# Nanobody substitutions against a Streptococcus suis DNA alkylation repair protein

The target is a DNA alkylation repair protein from Streptococcus suis, possibly a single domain of it.

Target sequence: MTELNTILTQLQAASHAGTLKRYEKIGETKPYYGVPMGAISGIAKAYKNRLDLFAPLWQTGVLEAQYLAIQIAKNKPDQLPQADLENCLNEQISVNVLDKLASIILSKRKDSRVWEEDLLAKDQAIFQRLGWFLRAKYFVG

Starting nanobody (VHH): QVQLQESGGGLVQAGGSLRLSCAASGSTDTFDSMGWYRQAPGKQREFVAISVFEHIFYAGSVKGRFTISRDNAKNTVYLQMNSLEPEDTAVYYCNVRSGGRQYWGQGTQVTVSA

Folding the sequences together gives this model.
Amino acid sequence: MTELNTILTQLQAASHAGTLKRYEKIGETKPYYGVPMGAISGIAKAYKNRLDLFAPLWQTGVLEAQYLAIQIAKNKPDQLPQADLENCLNEQISVNVLDKLASIILSKRKDSRVWEEDLLAKDQAIFQRLGWFLRAKYFVG
Amino acid sequence: QVQLQESGGGLVQAGGSLRLSCAASGSTDTFDSMGWYRQAPGKQREFVAISVFEHIFYAGSVKGRFTISRDNAKNTVYLQMNSLEPEDTAVYYCNVRSGGRQYWGQGTQVTVSA
Repeated sequence: MTELNTILTQLQAASHAGTLKRYEKIGETKPYYGVPMGAISGIAKAYKNRLDLFAPLWQTGVLEAQYLAIQIAKNKPDQLPQADLENCLNEQISVNVLDKLASIILSKRKDSRVWEEDLLAKDQAIFQRLGWFLRAKYFVG
Repeated sequence: QVQLQESGGGLVQAGGSLRLSCAASGSTDTFDSMGWYRQAPGKQREFVAISVFEHIFYAGSVKGRFTISRDNAKNTVYLQMNSLEPEDTAVYYCNVRSGGRQYWGQGTQVTVSA
């Protein structure tokens, strides 16, 4: 709990006026600090492979915390518990965040084809989109 | 087992104000996150305002008009809604989070007439 708040404070401190203006201009509908991706990647280095932080960060609902969770786990995609990944699939999550989850994590897992099939079978278009993304990535290569 | 009790919804004319409350019970420690979402007919549920620890976020459409606050001693989150517009008409849902678990209230109707 206190570590999670410390990480959020680090994200807030990395807020950048240009990134804030960009999110305001595009009308971003999810909570955000306005942190550039490079700064998120920099913060992730201190928490490399801390897979125990993935679920707590993701569940904050804050855009940059979810990007950070993905960056923390990017080198060990198969070691993220399936339950943690299943809990990522909800309709309140930004499509851009879900696309990063698919490209950086799901597509790199040994069970990527199972995830593809499961996502395509969902009723919700947002998850079917992820399934199609995984299928396209598999065939393109 | 966490139970959420929303209150404060109702019918109000445009320009009016409402204050929503959501009390959480069920013998949990403090919540990491407490906040409000809303869902209008035919639309997806959308974020309105959340408090994650001391970090507060507002949706752009309500910023400056709505104020979230929380009383951790009572495990209660509030939403002061000022300058209400017909576009704010929706079911408002309380959401709280602790220990990786997320809980939703049953929702309270807010209706803003022209």

The site on the target joins the N-terminus and first helix (Met1 to Gln12), a loop (Thr29 to Tyr33), and a helix with its following turn (Ala55 to Val62), with Gln92 at the edge. Numbering is sequential along each chain and follows no antibody scheme.

All structures and outcomes here are model predictions, and none has been measured. Each round modifies the template, meaning the best design so far.

## Round 1: Val52Tyr/Gly100Ser

Val52Tyr/Gly100Ser is predicted to make the binder hold the target far less tightly. In the starting design, Val52 in CDR2 rests against target Thr60, and Gly100 in CDR3 grazes target Gln59. The variant has no reliable pose, so its contacts cannot be read. Tyrosine may be too large for position 52, although the serine could also contribute. The template is unchanged.

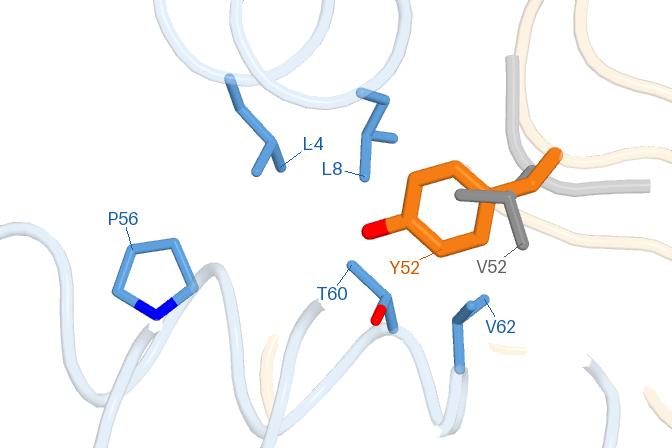
Val52Tyr near target Leu8, Thr60 and Val62, with the old side chain gray, the new one orange and target residues blue. These views use one predicted model apiece and draw its polar contacts as dashes; some don't hold up in repeat predictions, and the text doesn't count them.

## Round 2: Asp29Thr/Gly100Leu

The Asp29Thr/Gly100Leu variant looks like a better binder than the template in the predictions. Binder position 29, in CDR1, makes no lasting contact with either side chain. Leu100, however, lies against target Ala55, Pro56 and Gln59, a stretch of helix that glycine hardly reached. Covering this partly nonpolar surface is the likelier source of the gain. Both substitutions enter the template.

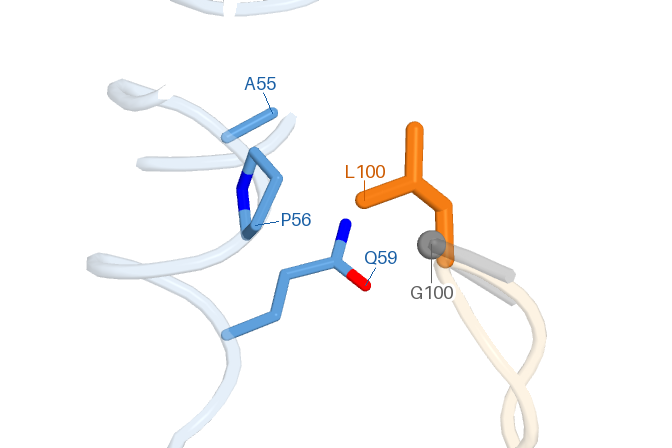
Gly100Leu beside target Ala55, Pro56 and Gln59.

## Round 3: Glu54Ala/Leu100Gly

Glu54Ala/Leu100Gly yields a much looser predicted binder than the template. Alanine in CDR2 cannot make the hydrogen bond from Glu54 to target Asn5. Glycine gives up the leucine's packing and only brushes target Gln59 and Asn87. Both losses plausibly count, and neither substitution is kept.

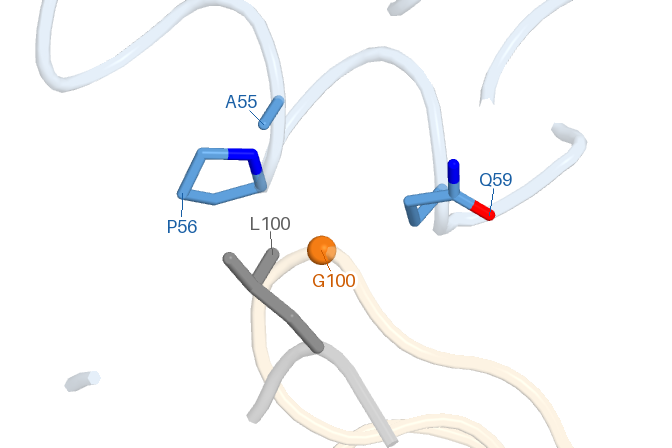
Leu100Gly beside target Ala55, Pro56 and Gln59.

## Round 4: Glu54Trp/Arg97Ala

Scoring Glu54Trp/Arg97Ala suggests far poorer binding. Trp54 leans on target Asn5 without hydrogen bonding to it. In CDR3, Ala97 loses both the arginine's packing against target Gln59 and its hydrogen bond to that residue's backbone. Binder Phe53 and His55 also lose some packing. Framework Glu46 and Phe47 gain contacts with target Thr29, which apparently do not compensate. The template stands.

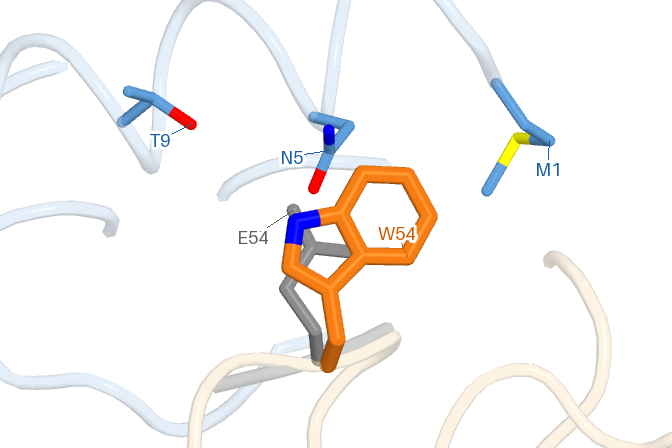
Glu54Trp near target Met1, Asn5 and Thr9.

## Round 5: Phe53Ile/Glu54Arg

Following Phe53Ile/Glu54Arg, the target is predicted to be bound less well. Phe53 in CDR2 spans target Leu4, Asn5 and Leu8, whereas isoleucine reaches only Leu4. Arg54 skims target Asn5 and loses the hydrogen bond. A broad ring beside a hydrogen-bond acceptor seems to suit this helix better, and the pair is discarded.

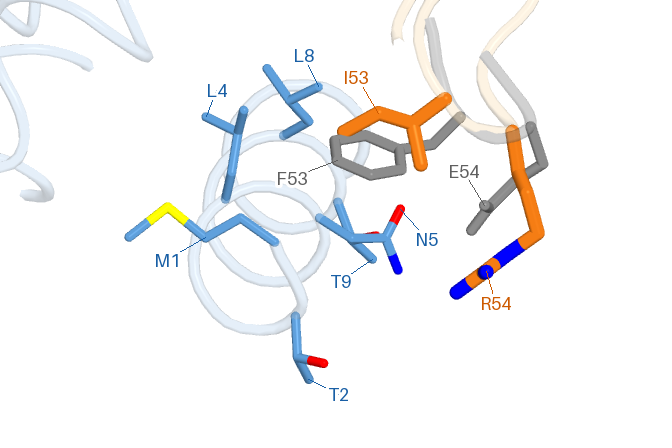
Phe53Ile/Glu54Arg near target Leu4, Asn5 and Leu8.

## Round 6: Ile50Lys/Arg97Tyr

With Ile50Lys/Arg97Tyr, the binder is expected to bind less tightly. Ile50 in CDR2 makes a nonpolar contact with target Pro31, which lysine trades for glancing contacts with target Gln59, Thr60 and Gly61. Tyr97 still lies against target Gln59 but lacks the backbone hydrogen bond, which probably needs a flexible donor. The template is retained.

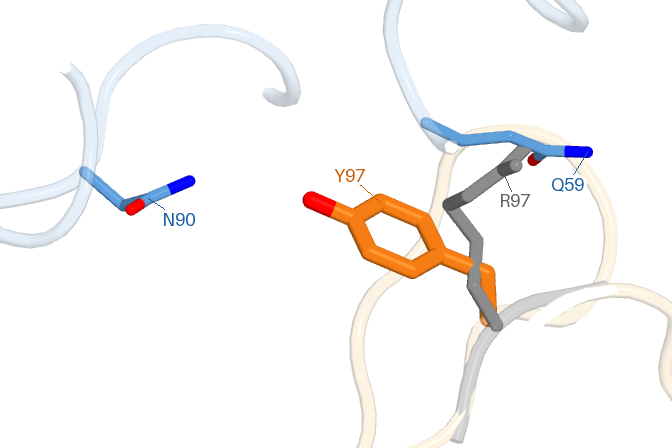
Arg97Tyr near target Gln59 and Asn90, with the old binder laid onto the new pose.

## Round 7: Phe57Tyr/Leu100Phe

Phe57Tyr/Leu100Phe makes the modelled binder adhere far less tightly. Phe57 in CDR2 nestles among target Pro31, Tyr32, Tyr33 and Val62. Tyrosine instead touches target Gln12 and Tyr33 and hydrogen bonds to the latter, while binder His55 loses its own bond to that residue. The added hydroxyl may pull the ring out of its largely nonpolar seat. Phe100 leaves target Pro56 and extends to Trp58, Asp84 and Asn87. Neither substitution is carried forward.

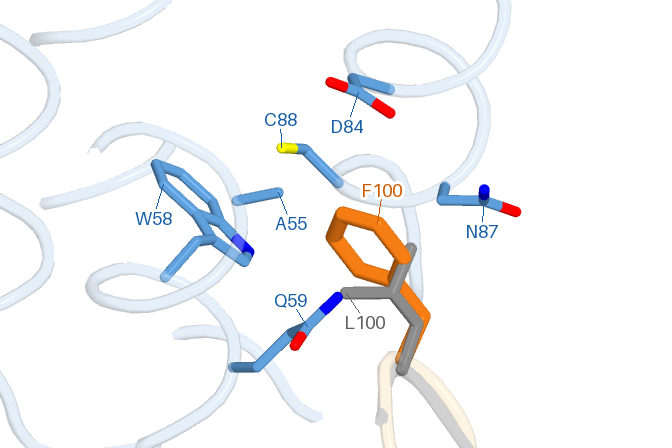
Leu100Phe near target Ala55, Trp58, Gln59 and Asn87, with the old binder laid onto the new pose.

## Round 8: Leu100Phe/Arg101Phe

The Leu100Phe/Arg101Phe variant is predicted to bind about as well as the template. Phe100 keeps target Ala55 and Gln59 and adds Asp84, Asn87 and Cys88. In CDR3, Arg101 only grazed target Gln59, and Phe101 makes no lasting contact. Position 100 thus appears to tolerate a ring, which points to Phe57Tyr as the main problem in round 7. The template remains in place.

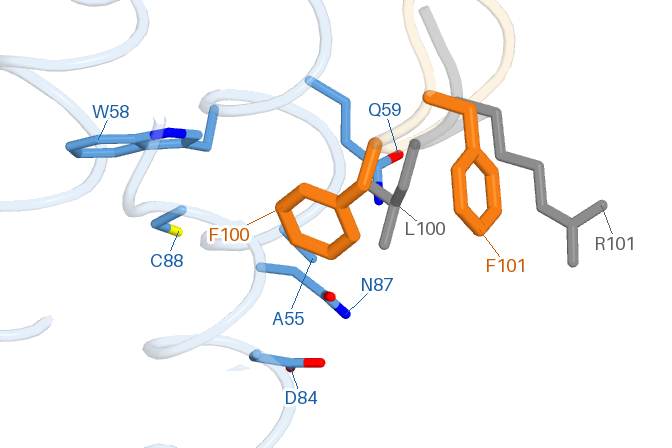
Leu100Phe/Arg101Phe near target Ala55, Gln59, Asp84 and Asn87, with the old binder laid onto the new pose.

## Round 9: Val52Ala/Phe57Glu

Val52Ala/Phe57Glu gives a far looser predicted binder, with no dependable pose. In the template, Val52 touches target Leu8 and Thr60. Alanine would shrink that contact, and glutamate would put a charge where Phe57 meets target Pro31 and Val62. Either could destabilize the interface, and both are dropped.

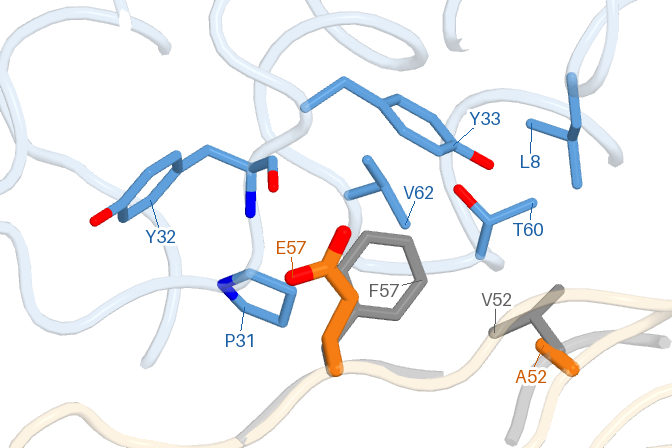
Val52Ala/Phe57Glu near target Leu8, Pro31, Tyr33 and Val62, with the variant laid onto the earlier design's pose.

## Round 10: Phe53Lys/Leu100Thr

Scoring Phe53Lys/Leu100Thr suggests much poorer binding. Lys53 keeps target Asn5 but leaves Leu4 and Leu8, and the short, polar Thr100 only brushes target Gln59 and Asn87. The pose shifts, and binder Glu54 and His55 lose their hydrogen bonds to target Asn5. Nonpolar packing may therefore help hold the polar contacts in position. The template is unchanged.

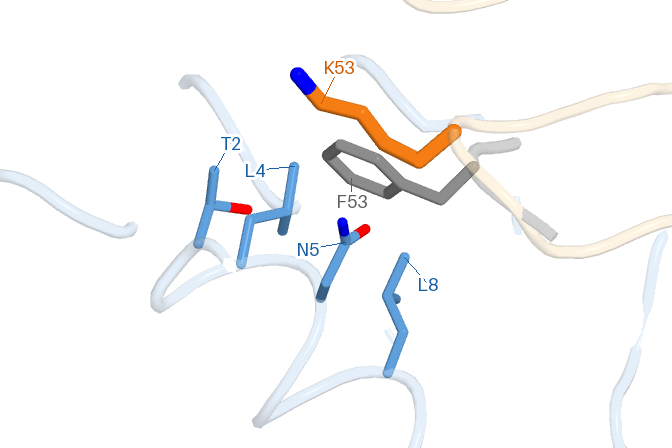
Phe53Lys near target Leu4, Asn5 and Leu8.

## Round 11: Ile50Val/His55Val

Following Ile50Val/His55Val, the target is expected to be bound far less well. Val50 preserves the contact with target Pro31. His55 in CDR2 hydrogen bonds to target Asn5, Gln12 and Tyr33 and lies against Leu8 and Thr9, whereas valine retains only packing with Tyr33. Loss of the imidazole, which can both donate and accept hydrogen bonds, is the likelier cause. Neither substitution is kept.

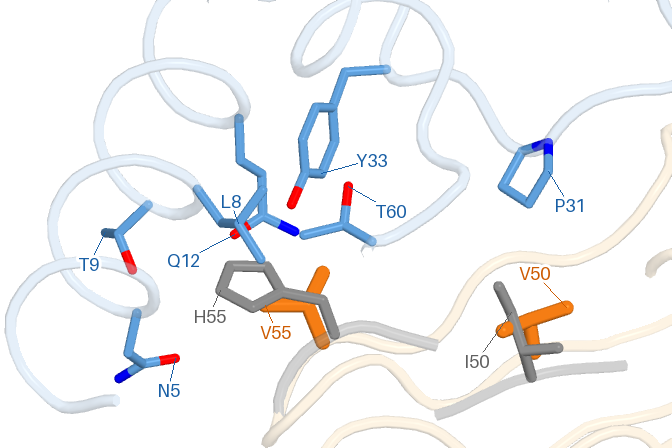
Ile50Val/His55Val near target Asn5, Gln12, Pro31 and Tyr33.

## Round 12: Arg97Lys/Gln102Glu

With Arg97Lys/Gln102Glu, the binder is expected to bind more tightly. Lys97 preserves the arginine's packing and its hydrogen bond to the backbone of target Gln59. In CDR3, Glu102 grazes that same residue, where glutamine had no lasting contact. The backbone of binder Leu100 also gains a hydrogen bond to target Gln59, suggesting a better seated loop, though neither substitution can be credited alone. This variant becomes the template.

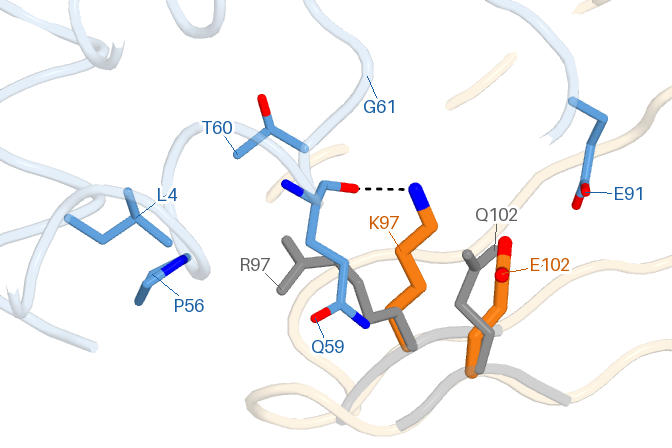
Arg97Lys/Gln102Glu near target Gln59, Thr60 and Glu91.

## Round 13: Gly99Phe/Arg101Asn

Gly99Phe/Arg101Asn is predicted to loosen the binder's hold. In CDR3, Gly99 only skims target Gln59, while Phe99 reaches target Pro56. The backbone of Arg101 hydrogen bonds to target Gln59 in the current template, and Asn101 loses that bond. Since it is a main-chain bond, a change in loop shape may be responsible. The template stands.

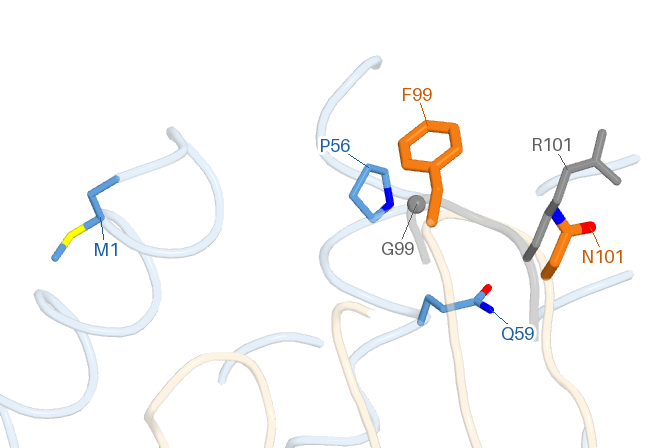
Gly99Phe/Arg101Asn near target Pro56 and Gln59.

## Round 14: Phe53Gln/Gly99Ala

The Phe53Gln/Gly99Ala variant looks like a far worse binder in the predictions. Gln53 keeps target Leu4 and Asn5 but loses Met1 and Leu8, both of which phenylalanine touches in this template. Ala99 grazes target Gln59 much as glycine does, and binder Lys97 loses its hydrogen bond there. The missing ring is the more probable cause, in line with rounds 5 and 10. The pair is discarded.

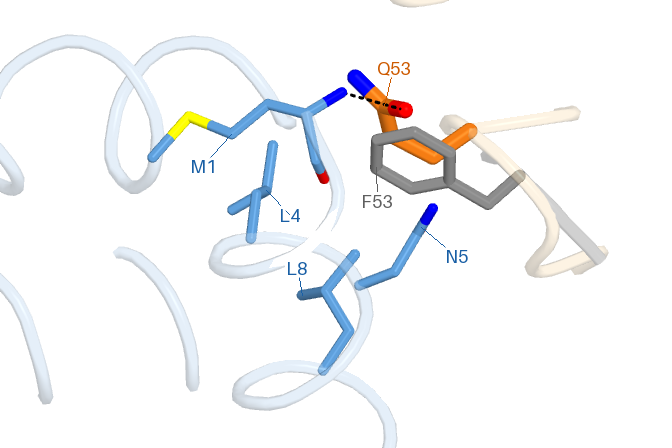
Phe53Gln near target Met1, Leu4, Asn5 and Leu8.

## Round 15: Val52Ile/Gly99Asp

Val52Ile/Gly99Asp yields a tighter predicted binder than the template. Ile52 touches target Leu8 and Thr60, as valine does. Asp99 has no lasting target contact, and binder Ile50 loses target Pro31. The contacts do not explain the gain, though the extra carbon of isoleucine may fill the space more snugly. Both substitutions enter the template.

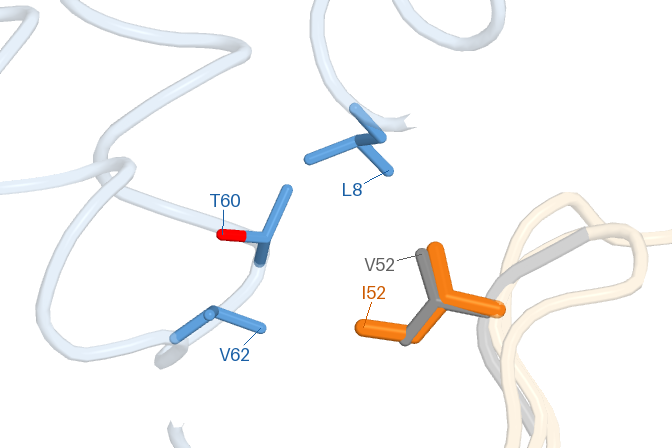
Val52Ile near target Leu8, Thr60 and Val62.

## Round 16: Ile52Val/Phe57Gly

Scoring Ile52Val/Phe57Gly suggests far poorer binding, and no reliable pose emerges. Valine served at position 52 in earlier templates, so the likelier cause is glycine, which removes the ring from its seat among target Pro31, Tyr32, Tyr33 and Val62. The template is retained.

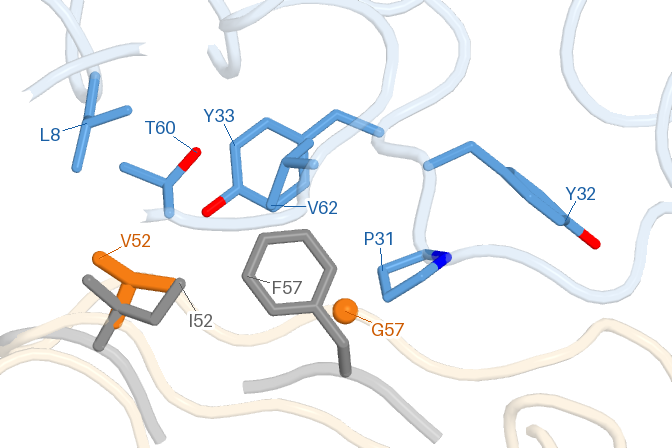
Ile52Val/Phe57Gly near target Leu8, Pro31, Tyr33 and Val62.

## Round 17: Phe57Pro/Leu100Val

Following Phe57Pro/Leu100Val, the target is predicted to be bound far less well. Pro57 retains only target Tyr33. Val100 loses target Ala55 and Pro56, along with the backbone hydrogen bond to Gln59. The pose shifts, and binder His55 loses its hydrogen bond to target Tyr33. Both side chains seem too small for their sites, and neither is kept.

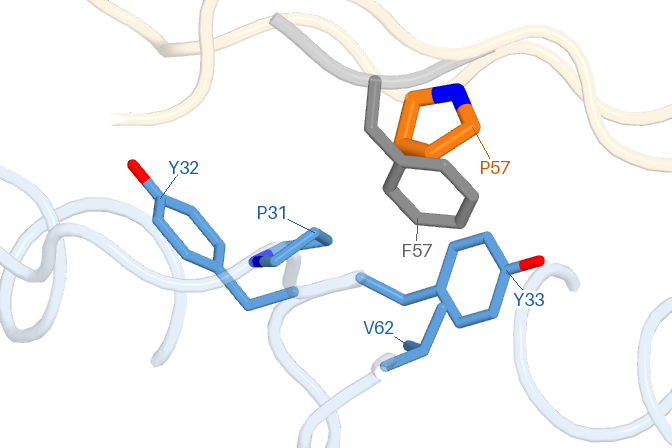
Phe57Pro near target Pro31, Tyr32, Tyr33 and Val62.

## The final design

The best design is the template from round 15, carrying Asp29Thr/Val52Ile/Arg97Lys/Gly99Asp/Gly100Leu/Gln102Glu. It is predicted to bind far better than the starting nanobody, with a confidently modelled interface.

Final sequence: QVQLQESGGGLVQAGGSLRLSCAASGSTTTFDSMGWYRQAPGKQREFVAISIFEHIFYAGSVKGRFTISRDNAKNTVYLQMNSLEPEDTAVYYCNVKSDLREYWGQGTQVTVSA

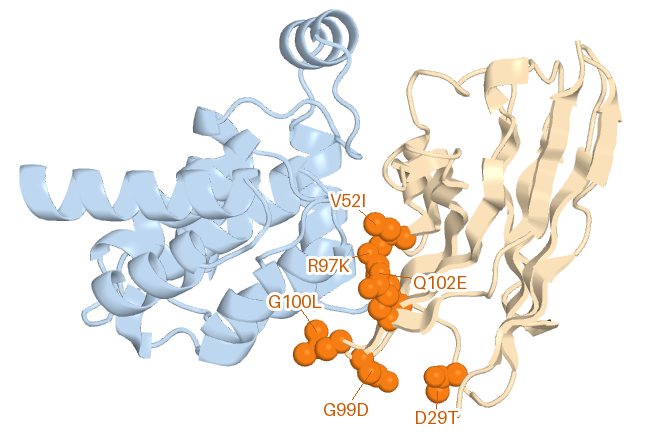
The final complex, with the target pale blue, the binder pale orange and side chains that differ from the start shown as orange spheres.

## What the target wants from a binder

Because substitutions came in pairs, preferences at single positions are inferences. In CDR2, the predictions favor phenylalanine at 53, over target Leu4 and Leu8, and at 57, against target Pro31, Tyr32, Tyr33 and Val62. They also favor a medium-sized branched side chain such as isoleucine at 52, between target Leu8 and Thr60. Glu54 and His55 supply the polar contacts, both bonding to target Asn5, with the histidine also reaching Thr9, Gln12 and Tyr33. Framework Phe47 lies alongside, against target Lys30 and Pro31.

In CDR3, the predictions favor a flexible, positively charged donor at 97 for the backbone of target Gln59, and a large nonpolar side chain at 100, either leucine or phenylalanine. The loop is best left in a shape that lets the backbone at 100 and 101 hydrogen bond to target Gln59.

The changes to avoid are replacing either CDR2 phenylalanine (even with tyrosine at 57), removing the hydrogen-bonding groups at 54, 55 or 97, placing tyrosine or alanine at 52, and shrinking position 100. New framework contacts with target Thr29 appear only in variants that fail to improve, and the predictions give no reason to pursue them.